# Antibody edits against a bacterial DMP19 domain protein

Target, a bacterial DNA mimic protein DMP19 C-terminal domain-containing protein: MNPGDVVDLVMELESEVNNGGLHQFFYNSSGDSTSDTINALESIGATVFADILRRAASKFPGNMPPRDTMQRRALMQEKLPRADVFRDLDKEFLAYPEDLSGLIAAYKRQFPNVAFRAREEI

Starting antibody Fv: VH: QVQLQESGPGLVKPSETLSLTCTVSGGSILTFPSSSGWIRQPPGKGLEWIGSIDHKGRISYNPSLKSRVTISVDTSKNQFSLKMNSMTAADTAVYYCARTSVFPPKKSGRRKVYVFAYWGQGTLVTVSS VL: QSALTQPPSVSGAPGQRVAISCTGSSANIGAGELVHWYQQLPRTAPKLLIYGNEDRLSGVPDRFSGSQSGTSASLVITGLQPEDEADYFCQSKDYDSPAYVFGTGTKVTVL

Modelled complex:
């Protein structure tokens, strides 16, 4: 997995969880890449965030969400009621137990010749 | 500064297709983590989200409108567009394009906030025979 | 699909306090989705006022405050001024999908 994809997957996860929690991450096409996103988190040293996402994935039958978006949505509707499934894991993620922006920045510095996707900052 | 401007006809006949374009300046249309979208407001009434495009080009629609709405993007012109088929008098409204921005929480332990912070000035579309 | 419910109008004299309720459901505000508030002056686009339930956008006076409890949210304007006469909309999101949900709107009249 190239360094650009690693950063994109991590940033996508952060965006989805901040916007609508882990439920939204799995509901959207971002969930197609759950396994790759776990690996991307490990690659930047975000091991606590990787553990959070791994534990969330384990709530699916077979311990990993299906890659197919429509199959995954149907499974979520049937087996994973929204009321409390990801609430505690969202809370852990949003406590920012690691300096995620710092880990992303440090990873980017290892690859000065890679053109990383631009990010809008406030 | 990011700015948005709607363009398109102000009058549409019943049963015909509305076509609107939003031109974005001061930033690229597909910029992480922003979404750009269409929101309408019938005269004297509330706001209704029509649909939006996220930073990956993924499109989402209001389920009540999805069957007759198409949103598209032209990155070379930094524009995104709305087409709405089968227009009726009930579709008479001001149509806004808008874009989300990300805001850090002011208190520790809270999540980043994604909210429509940039709005075009709006364009009135009247559906009249 | 369903709008957030707001009173159609509220009024107050200059210097007084007005409050605008925004009532949602367990599918949006009650699920932990954030509430944002917009001010819309006549014939203008909505302008963001409050984001993330209670955070004021830069330049918004501290007489504007937002709060959330249960399935509802509230915008409070203290020290009401003539320029506060506008329409106010709340906005949230459905938890299960990316469908944005706006409030029905409240006209604030300064007497």
């Amino acid at each position: 997995m190239n360094p650009g994809d690693v950063v994109d997957l991590v940033m996508e996860l952060e965006s989805e969880v901040n916007n609508g929690g882990l439920h939204q991450f799995f509901y959207n096409s971002s969930g197609d890449s759950t396994s790759d996103t776990i690996n991307a988190l490990e690659s930047i040293g975000a091991t606590v965030f990787a553990d959070i996402l791994r534990r969330a994935a384990s709530k699916f039958p077979g311990n990993m969400p299906p890659r197919d978006t429509m199959q995954r949505r149907a499974l979520m509707q049937e087996k994973l009621p929204r009321a409390d499934v990801f609430r505690d894991l969202d809370k852990e993620f949003l406590a920012y137990p690691e300096d995620l922006s710092g880990l992303i920045a440090a990873y980017k510095r290892q690859f000065p010749n890679v053109a990383f996707r631009a990010r809008e900052e406030i | 500064q990011v700015q948005l401007q709607e363009s398109g006809p102000g009058l549409v006949k019943p049963s015909e297709t509305l076509s609107l374009t939003c031109t974005v300046s001061g930033g690229s249309i597909l910029t992480f983590p922003s979404s750009s979208g269409w929101i309408r407001q019938p005269p004297g009434k509330g706001l209704e989200w029509i649909g939006s495009i996220d930073h990956k080009g993924r499109i989402s629609y209001n389920p009540s409108l999805k069957s007759r709405v198409t949103i598209s993007v032209d990155t070379s012109k930094n524009q995104f567009s709305l087409k709405m088929n089968s227009m009726t008098a009930a579709d008479t409204a001001v149509y806004y394009c808008a874009r989300t921005s990300v805001f850090p929480p002011k208190k520790s332990g809270r999540r980043k906030v994604y909210v429509f912070a940039y709005w075009g000035q709006g364009t009135l579309v009247t559906v009249s025979s | 699909q369903s709008a957030l419910t707001q009173p159609p109008s509220v009024s107050g004299a200059p210097g007084q306090r007005v409050a605008i309720s925004c009532t949602g459901s367990s599918a949006n505000i009650g699920a932990g989705e954030l509430v944002h508030w917009y001010q819309q002056l006549p014939r203008t686009a909505p302008k963001l006022l409050i984001y993330g339930n209670e955070d004021r956008l830069s330049g918004v006076p501290d007489r504007f405050s937002g709060s959330q409890s249960g399935t509802s949210a509230s915008l409070v304007i203290t020290g009401l001024q003539p320029e506060d006469e506008a329409d106010y909309f709340c906005q949230s999101k459905d938890y299960d999908s990316p469908a944005y949900v706006f409030g029905t709107g409240t006209k604030v009249t300064v007497l």

The site spanned the target's helical residues from Met11 to Ser30, a second surface around Leu94, and the tail from Arg117 to Ile122. Residues marked heavy or light belong to the antibody, numbered sequentially along each chain; all others belong to the target. Every structure and binding effect described here was computed, not measured.

## Step 1: heavy Arg110Gly and light Gly32Val

Neither heavy Arg110 nor light Gly32 had a lasting contact with the target. The short version for this pair: likely much better binding. Light Val32 settled against Asp90 and Leu94, while heavy Gly110 grazed Tyr96. The valine may have supplied missing nonpolar surface, though neither edit was tested alone. Both entered the parent sequence, the running best on which later steps were built.

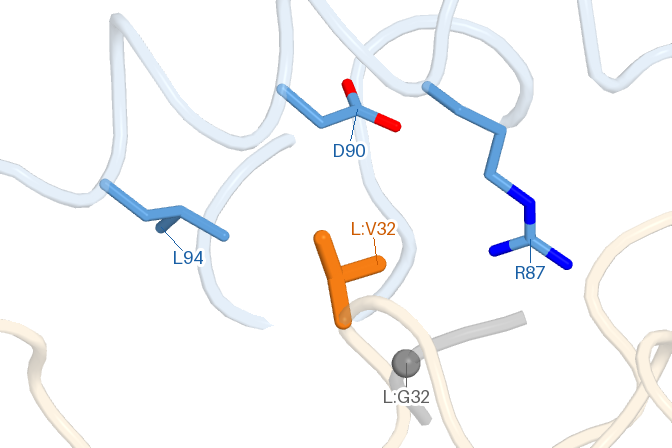
Light Gly32Val near Arg87, Asp90 and Leu94, with the old binder overlaid on the new pose, old side chain gray, new orange and target residues blue. These views use one predicted model apiece and draw its polar contacts as dashes; the text counts only contacts that most of the models share.

## Step 2: heavy Phe32Ile and light Ser97Asp

Heavy Phe32 lay against Met11, Ser15, Arg117 and Arg119, with a backbone hydrogen bond to Glu120; light Ser97 skimmed Tyr27. The pair gave a far worse predicted binder and was dropped. Light Asp97 hydrogen-bonded to Tyr27, but heavy Ile32 touched only Glu120. Losing a ring that bridged helix and tail was a plausible cause, although the aspartate may have contributed.

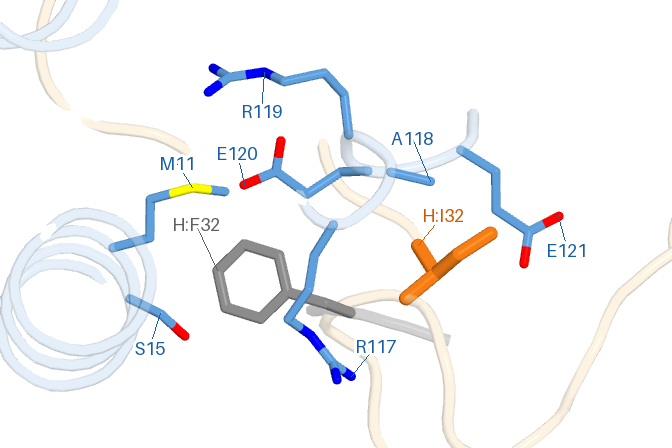
Heavy Phe32Ile with Met11, Ser15 and Arg117 through Glu121.

## Step 3: heavy Arg58Asn

Heavy Arg58 formed salt bridges with Glu12 and Glu16 and a hydrogen bond with Ser29. Introducing asparagine left predicted affinity about the same, and the parent sequence stood. Heavy Asn58 kept the Ser29 bond without the salt bridges, suggesting that those charge pairs added little net benefit.

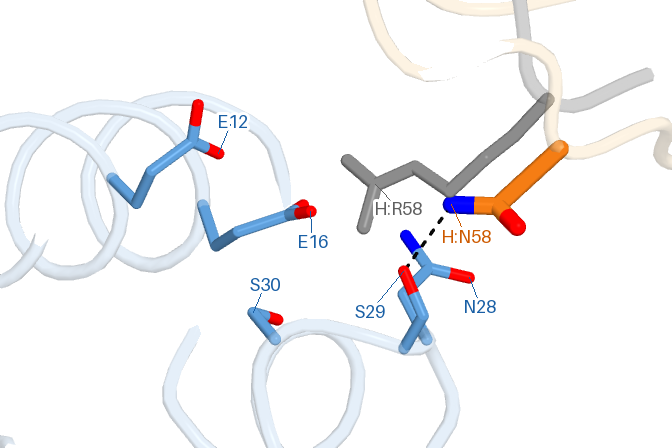
Heavy Arg58Asn with Glu12, Glu16, Asn28, Ser29 and Ser30.

## Step 4: heavy Pro33Glu and heavy Gly109Met

Heavy Pro33 rested on Arg119, and heavy Gly109 brushed Tyr96. The predicted consequence for complex formation was a loss, so neither edit was kept. Heavy Glu33 gained a salt bridge to Arg119 and heavy Met109 remained peripheral, but heavy Phe32 lost its backbone bond to Glu120. The rigid proline may have held its neighbor in position.

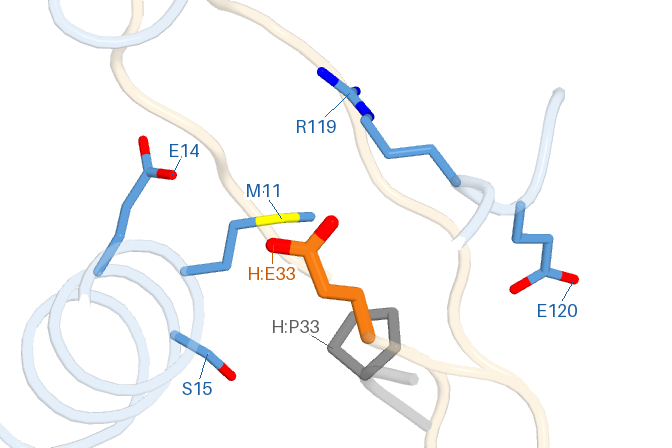
Heavy Pro33Glu with Met11, Glu14, Ser15, Arg119 and Glu120.

## Step 5: heavy Arg111His and heavy Lys112Phe

Heavy Arg111 touched Asn18 and Leu94 and hydrogen-bonded to the Asn18 backbone. Heavy Lys112 paired with Glu14, bonded to Asn18 through its backbone, and lay against the like-charged Arg119. With these edits, the modelled hold on the target loosened sharply, and both were discarded. The new rings still touched the target, but the Glu14 salt bridge and the arginine's hydrogen bond were gone. Surface contact apparently could not replace those polar interactions.

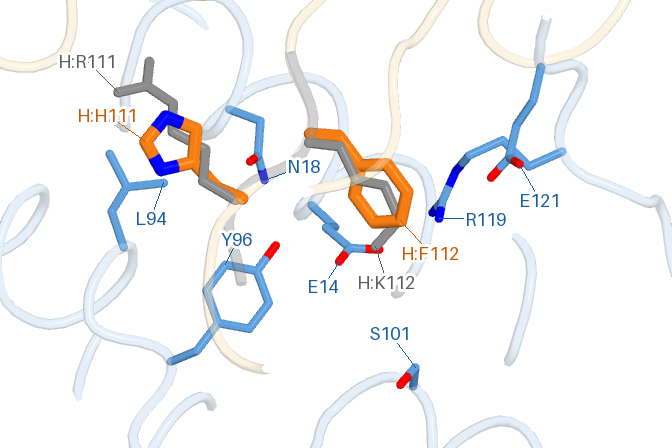
Heavy Arg111His and Lys112Phe with Glu14, Asn18, Leu94, Tyr96 and Arg119.

## Step 6: light Pro98Tyr

Light Pro98 sat against Tyr27. This variant was predicted to bind more tightly than the parent sequence and replaced it. Light Tyr98 contacted His23, Gln24 and Tyr27, and hydrogen-bonded to both the backbone and side chain of His23. A broad ring with a polar tip probably suited this partly aromatic, partly polar patch.

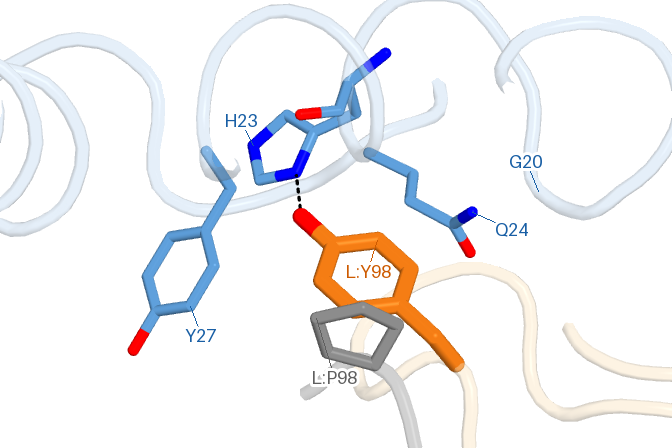
Light Pro98Tyr with Gly20, His23, Gln24 and Tyr27.

## Step 7: light Tyr98Asp

Light Tyr98 was the parent sequence's link to His23, Gln24 and Tyr27. In short, aspartate likely meant much worse binding, and the tyrosine stayed. Light Asp98 merely grazed Asn19 and Gly20, and distant contacts suffered too, including the heavy Phe32 bond to Glu120. A short, charged side chain seemed unable to fill the patch.

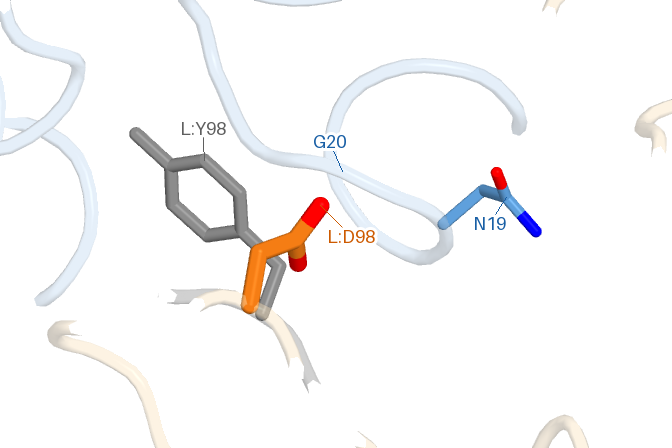
Light Tyr98Asp near Asn19 and Gly20, with the old binder overlaid on the new pose.

## Step 8: heavy Tyr114Phe and light Tyr98Glu

Heavy Tyr114 lay on Asn18 and Asn19, while light Tyr98 held His23, Gln24 and Tyr27. The result was a much worse predicted binder, which was set aside. Heavy Phe114 kept its contacts and added Ser15, whereas light Glu98 retained only Tyr27. Given step 7, the acidic replacement was the likelier cause.

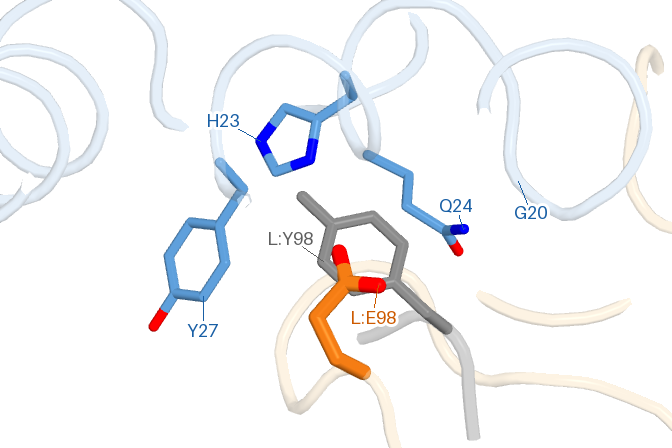
Light Tyr98Glu with Gly20, His23, Gln24 and Tyr27.

## Step 9: heavy Ser108Arg and light Asp96Tyr

Heavy Ser108 skimmed Leu94; light Asp96 touched Arg82 and hydrogen-bonded to the Ala83 backbone. Introducing the pair lowered predicted affinity, so it was not retained. Heavy Arg108 found no stable partner, and light Tyr96 shifted to Asp84 and Arg87. A small acid may have fitted better beside Arg82, though weakened heavy-chain contacts with Asn18, Asn19 and Tyr96 could also have mattered.

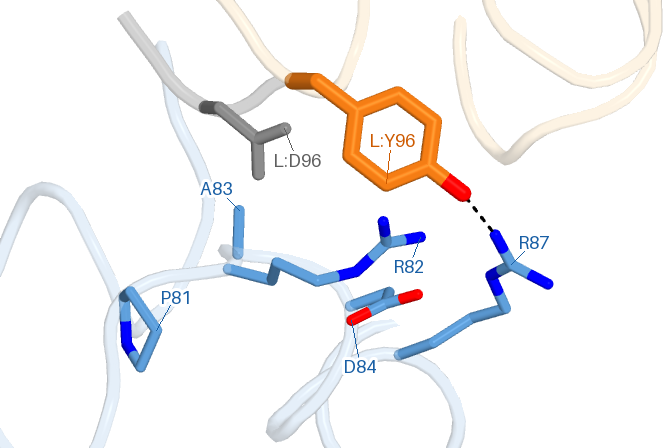
Light Asp96Tyr with Pro81 through Asp84 and Arg87.

## Step 10: heavy Arg58Tyr

Heavy Arg58 still engaged Glu12, Glu16 and Ser29. For complex formation, the prediction was a large loss, and the arginine remained. Heavy Tyr58 made only glancing contact with Asn28 and Arg73. Because asparagine had been tolerated, lost charge was an insufficient explanation; the ring's bulk or this position's lost Ser29 bond was more plausible.

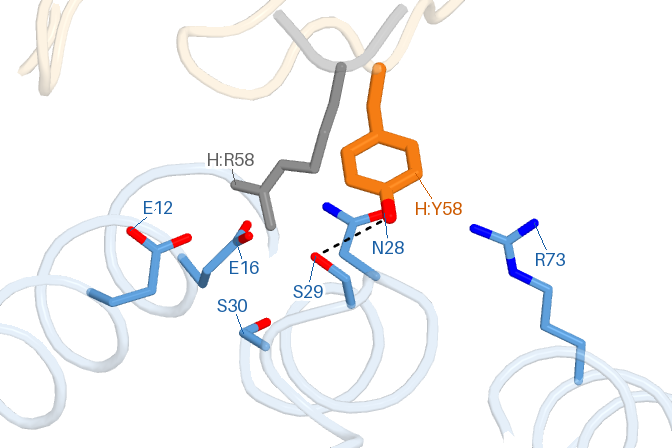
Heavy Arg58Tyr with Glu12, Glu16, Asn28, Ser29 and Arg73.

## Step 11: heavy Ser34Leu and light Ala31Asp

Heavy Ser34 hydrogen-bonded to Glu120, and light Ala31 brushed Arg87 and Lys91. With these edits the predicted hold tightened, and both joined the parent sequence. Heavy Leu34 traded the hydrogen bond for packing against Glu120. Light Asp31 formed a salt bridge with Lys91, and light Glu33 regained one with Arg87. Matching this basic surface probably helped, although the leucine's share was unresolved.

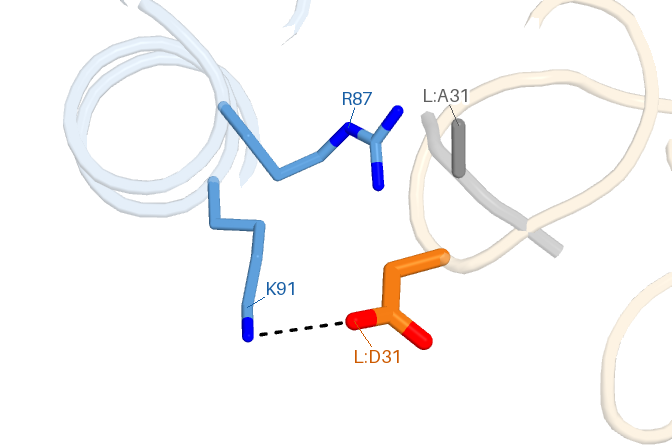
Light Ala31Asp with Arg87 and Lys91.

## Step 12: heavy Tyr114Lys

Heavy Tyr114 covered Ser15, Asn18 and Asn19. The lysine variant was expected to bind about as tightly as the parent sequence and was not adopted. Heavy Lys114 only grazed Asn19, but heavy Arg111 and light Tyr95 gained hydrogen bonds to the Asn18 and Asn19 backbones, respectively, perhaps compensating for the ring.

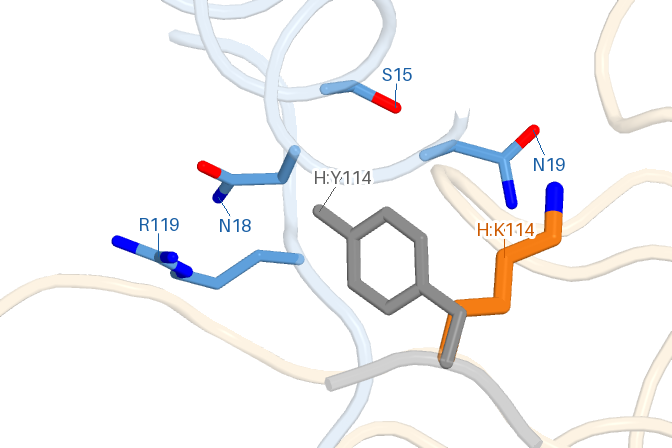
Heavy Tyr114Lys with Ser15, Asn18, Asn19 and Arg119.

## Step 13: heavy Gly109Arg and heavy Gly110Arg

Heavy Gly109 skimmed Tyr96, to which heavy Gly110 made a backbone hydrogen bond. The short version: likely no change in binding, so the glycines stayed. Heavy Arg109 had no lasting partner, while heavy Arg110 bonded to the Tyr96 backbone and touched Asp99. That the original arginine could return without evident cost hinted that light Val32 had mattered more in step 1.

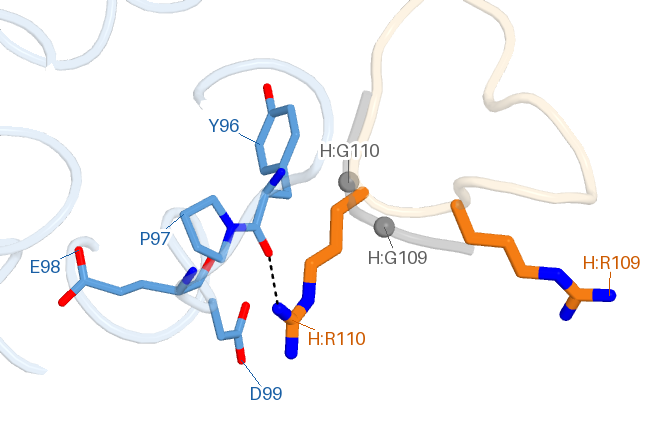
Heavy Gly109Arg and Gly110Arg with Tyr96 through Asp99.

## Step 14: heavy Tyr114Thr and light Lys93Arg

Heavy Tyr114 rested on Ser15, Asn18 and Asn19; light Lys93 hydrogen-bonded to Gln24 and to the backbone and side chain of Asn19. The edits made a worse predicted binder and were dropped. Heavy Thr114 scarcely reached Asn19, and light Arg93 kept only the backbone bond. Since step 12 had tolerated losing the ring, arginine's poorer fit was a reasonable but unproven explanation.

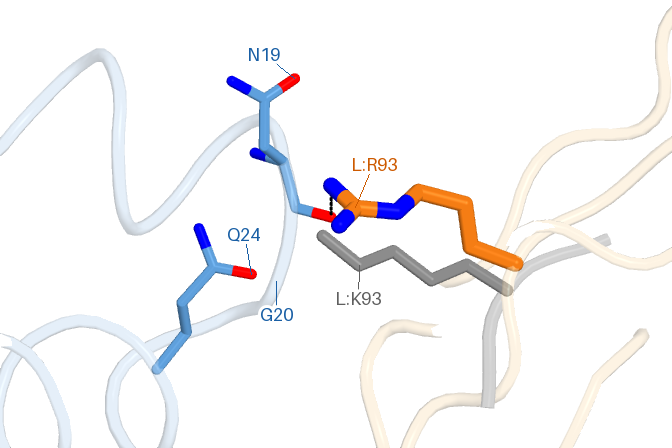
Light Lys93Arg with Asn19, Gly20 and Gln24.

## Step 15: heavy Val102Ile

Heavy Val102 leaned against Ile122. Introducing isoleucine kept predicted affinity about level, and the parent sequence stood. Heavy Ile102 made the same contact, so its extra carbon apparently found little more to bury at the target's terminus.

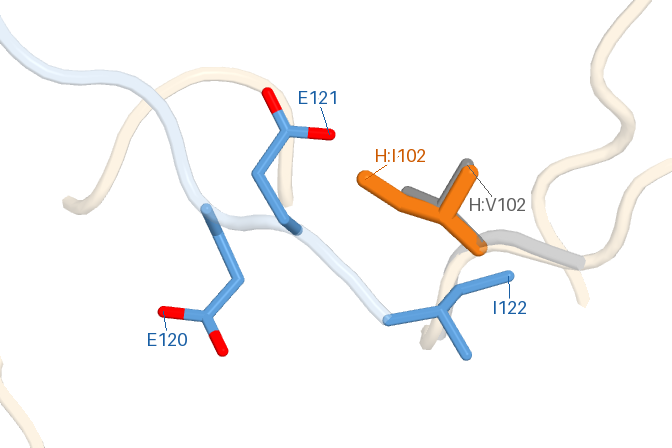
Heavy Val102Ile with Glu120, Glu121 and Ile122.

## Step 16: heavy Phe32Tyr and heavy Phe103Leu

Heavy Phe32 contacted Met11, Ser15, Arg117, Arg119 and Glu120, while heavy Phe103 brushed Ile122. The predicted effect on complex formation was negligible, and neither edit was kept. Heavy Tyr32 preserved most contacts, losing Arg117 but bonding to the Met11 backbone; heavy Leu103 had no steady partner. Either aromatic ring seemed able to bridge helix and tail.

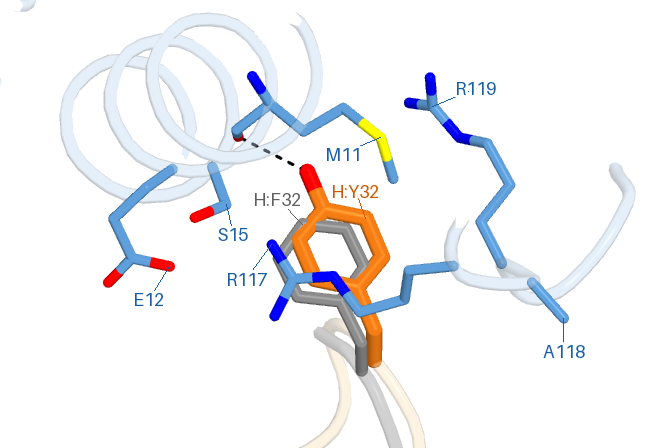
Heavy Phe32Tyr with Met11, Glu12, Ser15, Arg117 and Arg119.

## The resulting design

The best design came from step 11 and carried heavy Ser34Leu and Arg110Gly with light Ala31Asp, Gly32Val and Pro98Tyr. It was predicted to bind far better than the start, with a confidently modelled interface.

Final sequence: VH: QVQLQESGPGLVKPSETLSLTCTVSGGSILTFPLSSGWIRQPPGKGLEWIGSIDHKGRISYNPSLKSRVTISVDTSKNQFSLKMNSMTAADTAVYYCARTSVFPPKKSGGRKVYVFAYWGQGTLVTVSS VL: QSALTQPPSVSGAPGQRVAISCTGSSANIGDVELVHWYQQLPRTAPKLLIYGNEDRLSGVPDRFSGSQSGTSASLVITGLQPEDEADYFCQSKDYDSYAYVFGTGTKVTVL

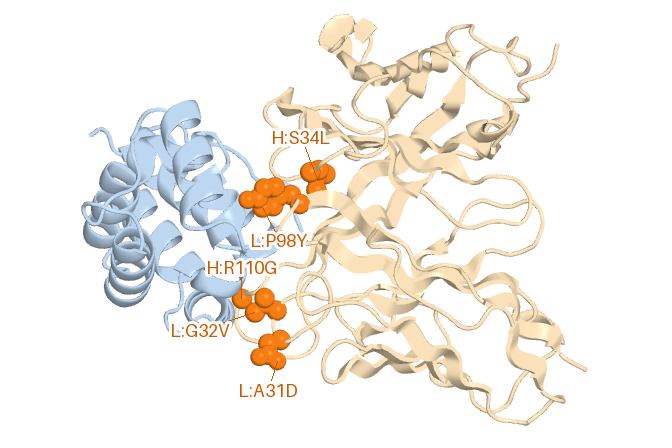
The final complex, target pale blue and binder pale orange, with side chains that differ from the start as orange spheres.

## What this target wants

The predictions favored tyrosine at light 98, against His23, Gln24 and Tyr27; this was the only gain traced to a single edit. At heavy 58 they accepted arginine or asparagine, both able to bond to Ser29.

Evidence from paired edits pointed to an aromatic ring at heavy 32, with proline beside it, and a small hydrophobic side chain at light 32 against Leu94. It also favored aspartates at light 31 and 96, facing Lys91 and Arg82, lysine at light 93 for Asn19 and Gln24, and heavy Arg111 and Lys112 around Asn18 and Glu14. Heavy 102, 110 and 114 tolerated some change.

The predictions argued against acids at light 98, tyrosine at heavy 58, and replacing heavy 111 and 112 together with rings. They also discouraged gaining a salt bridge at the expense of heavy Phe32's backbone bond to Glu120.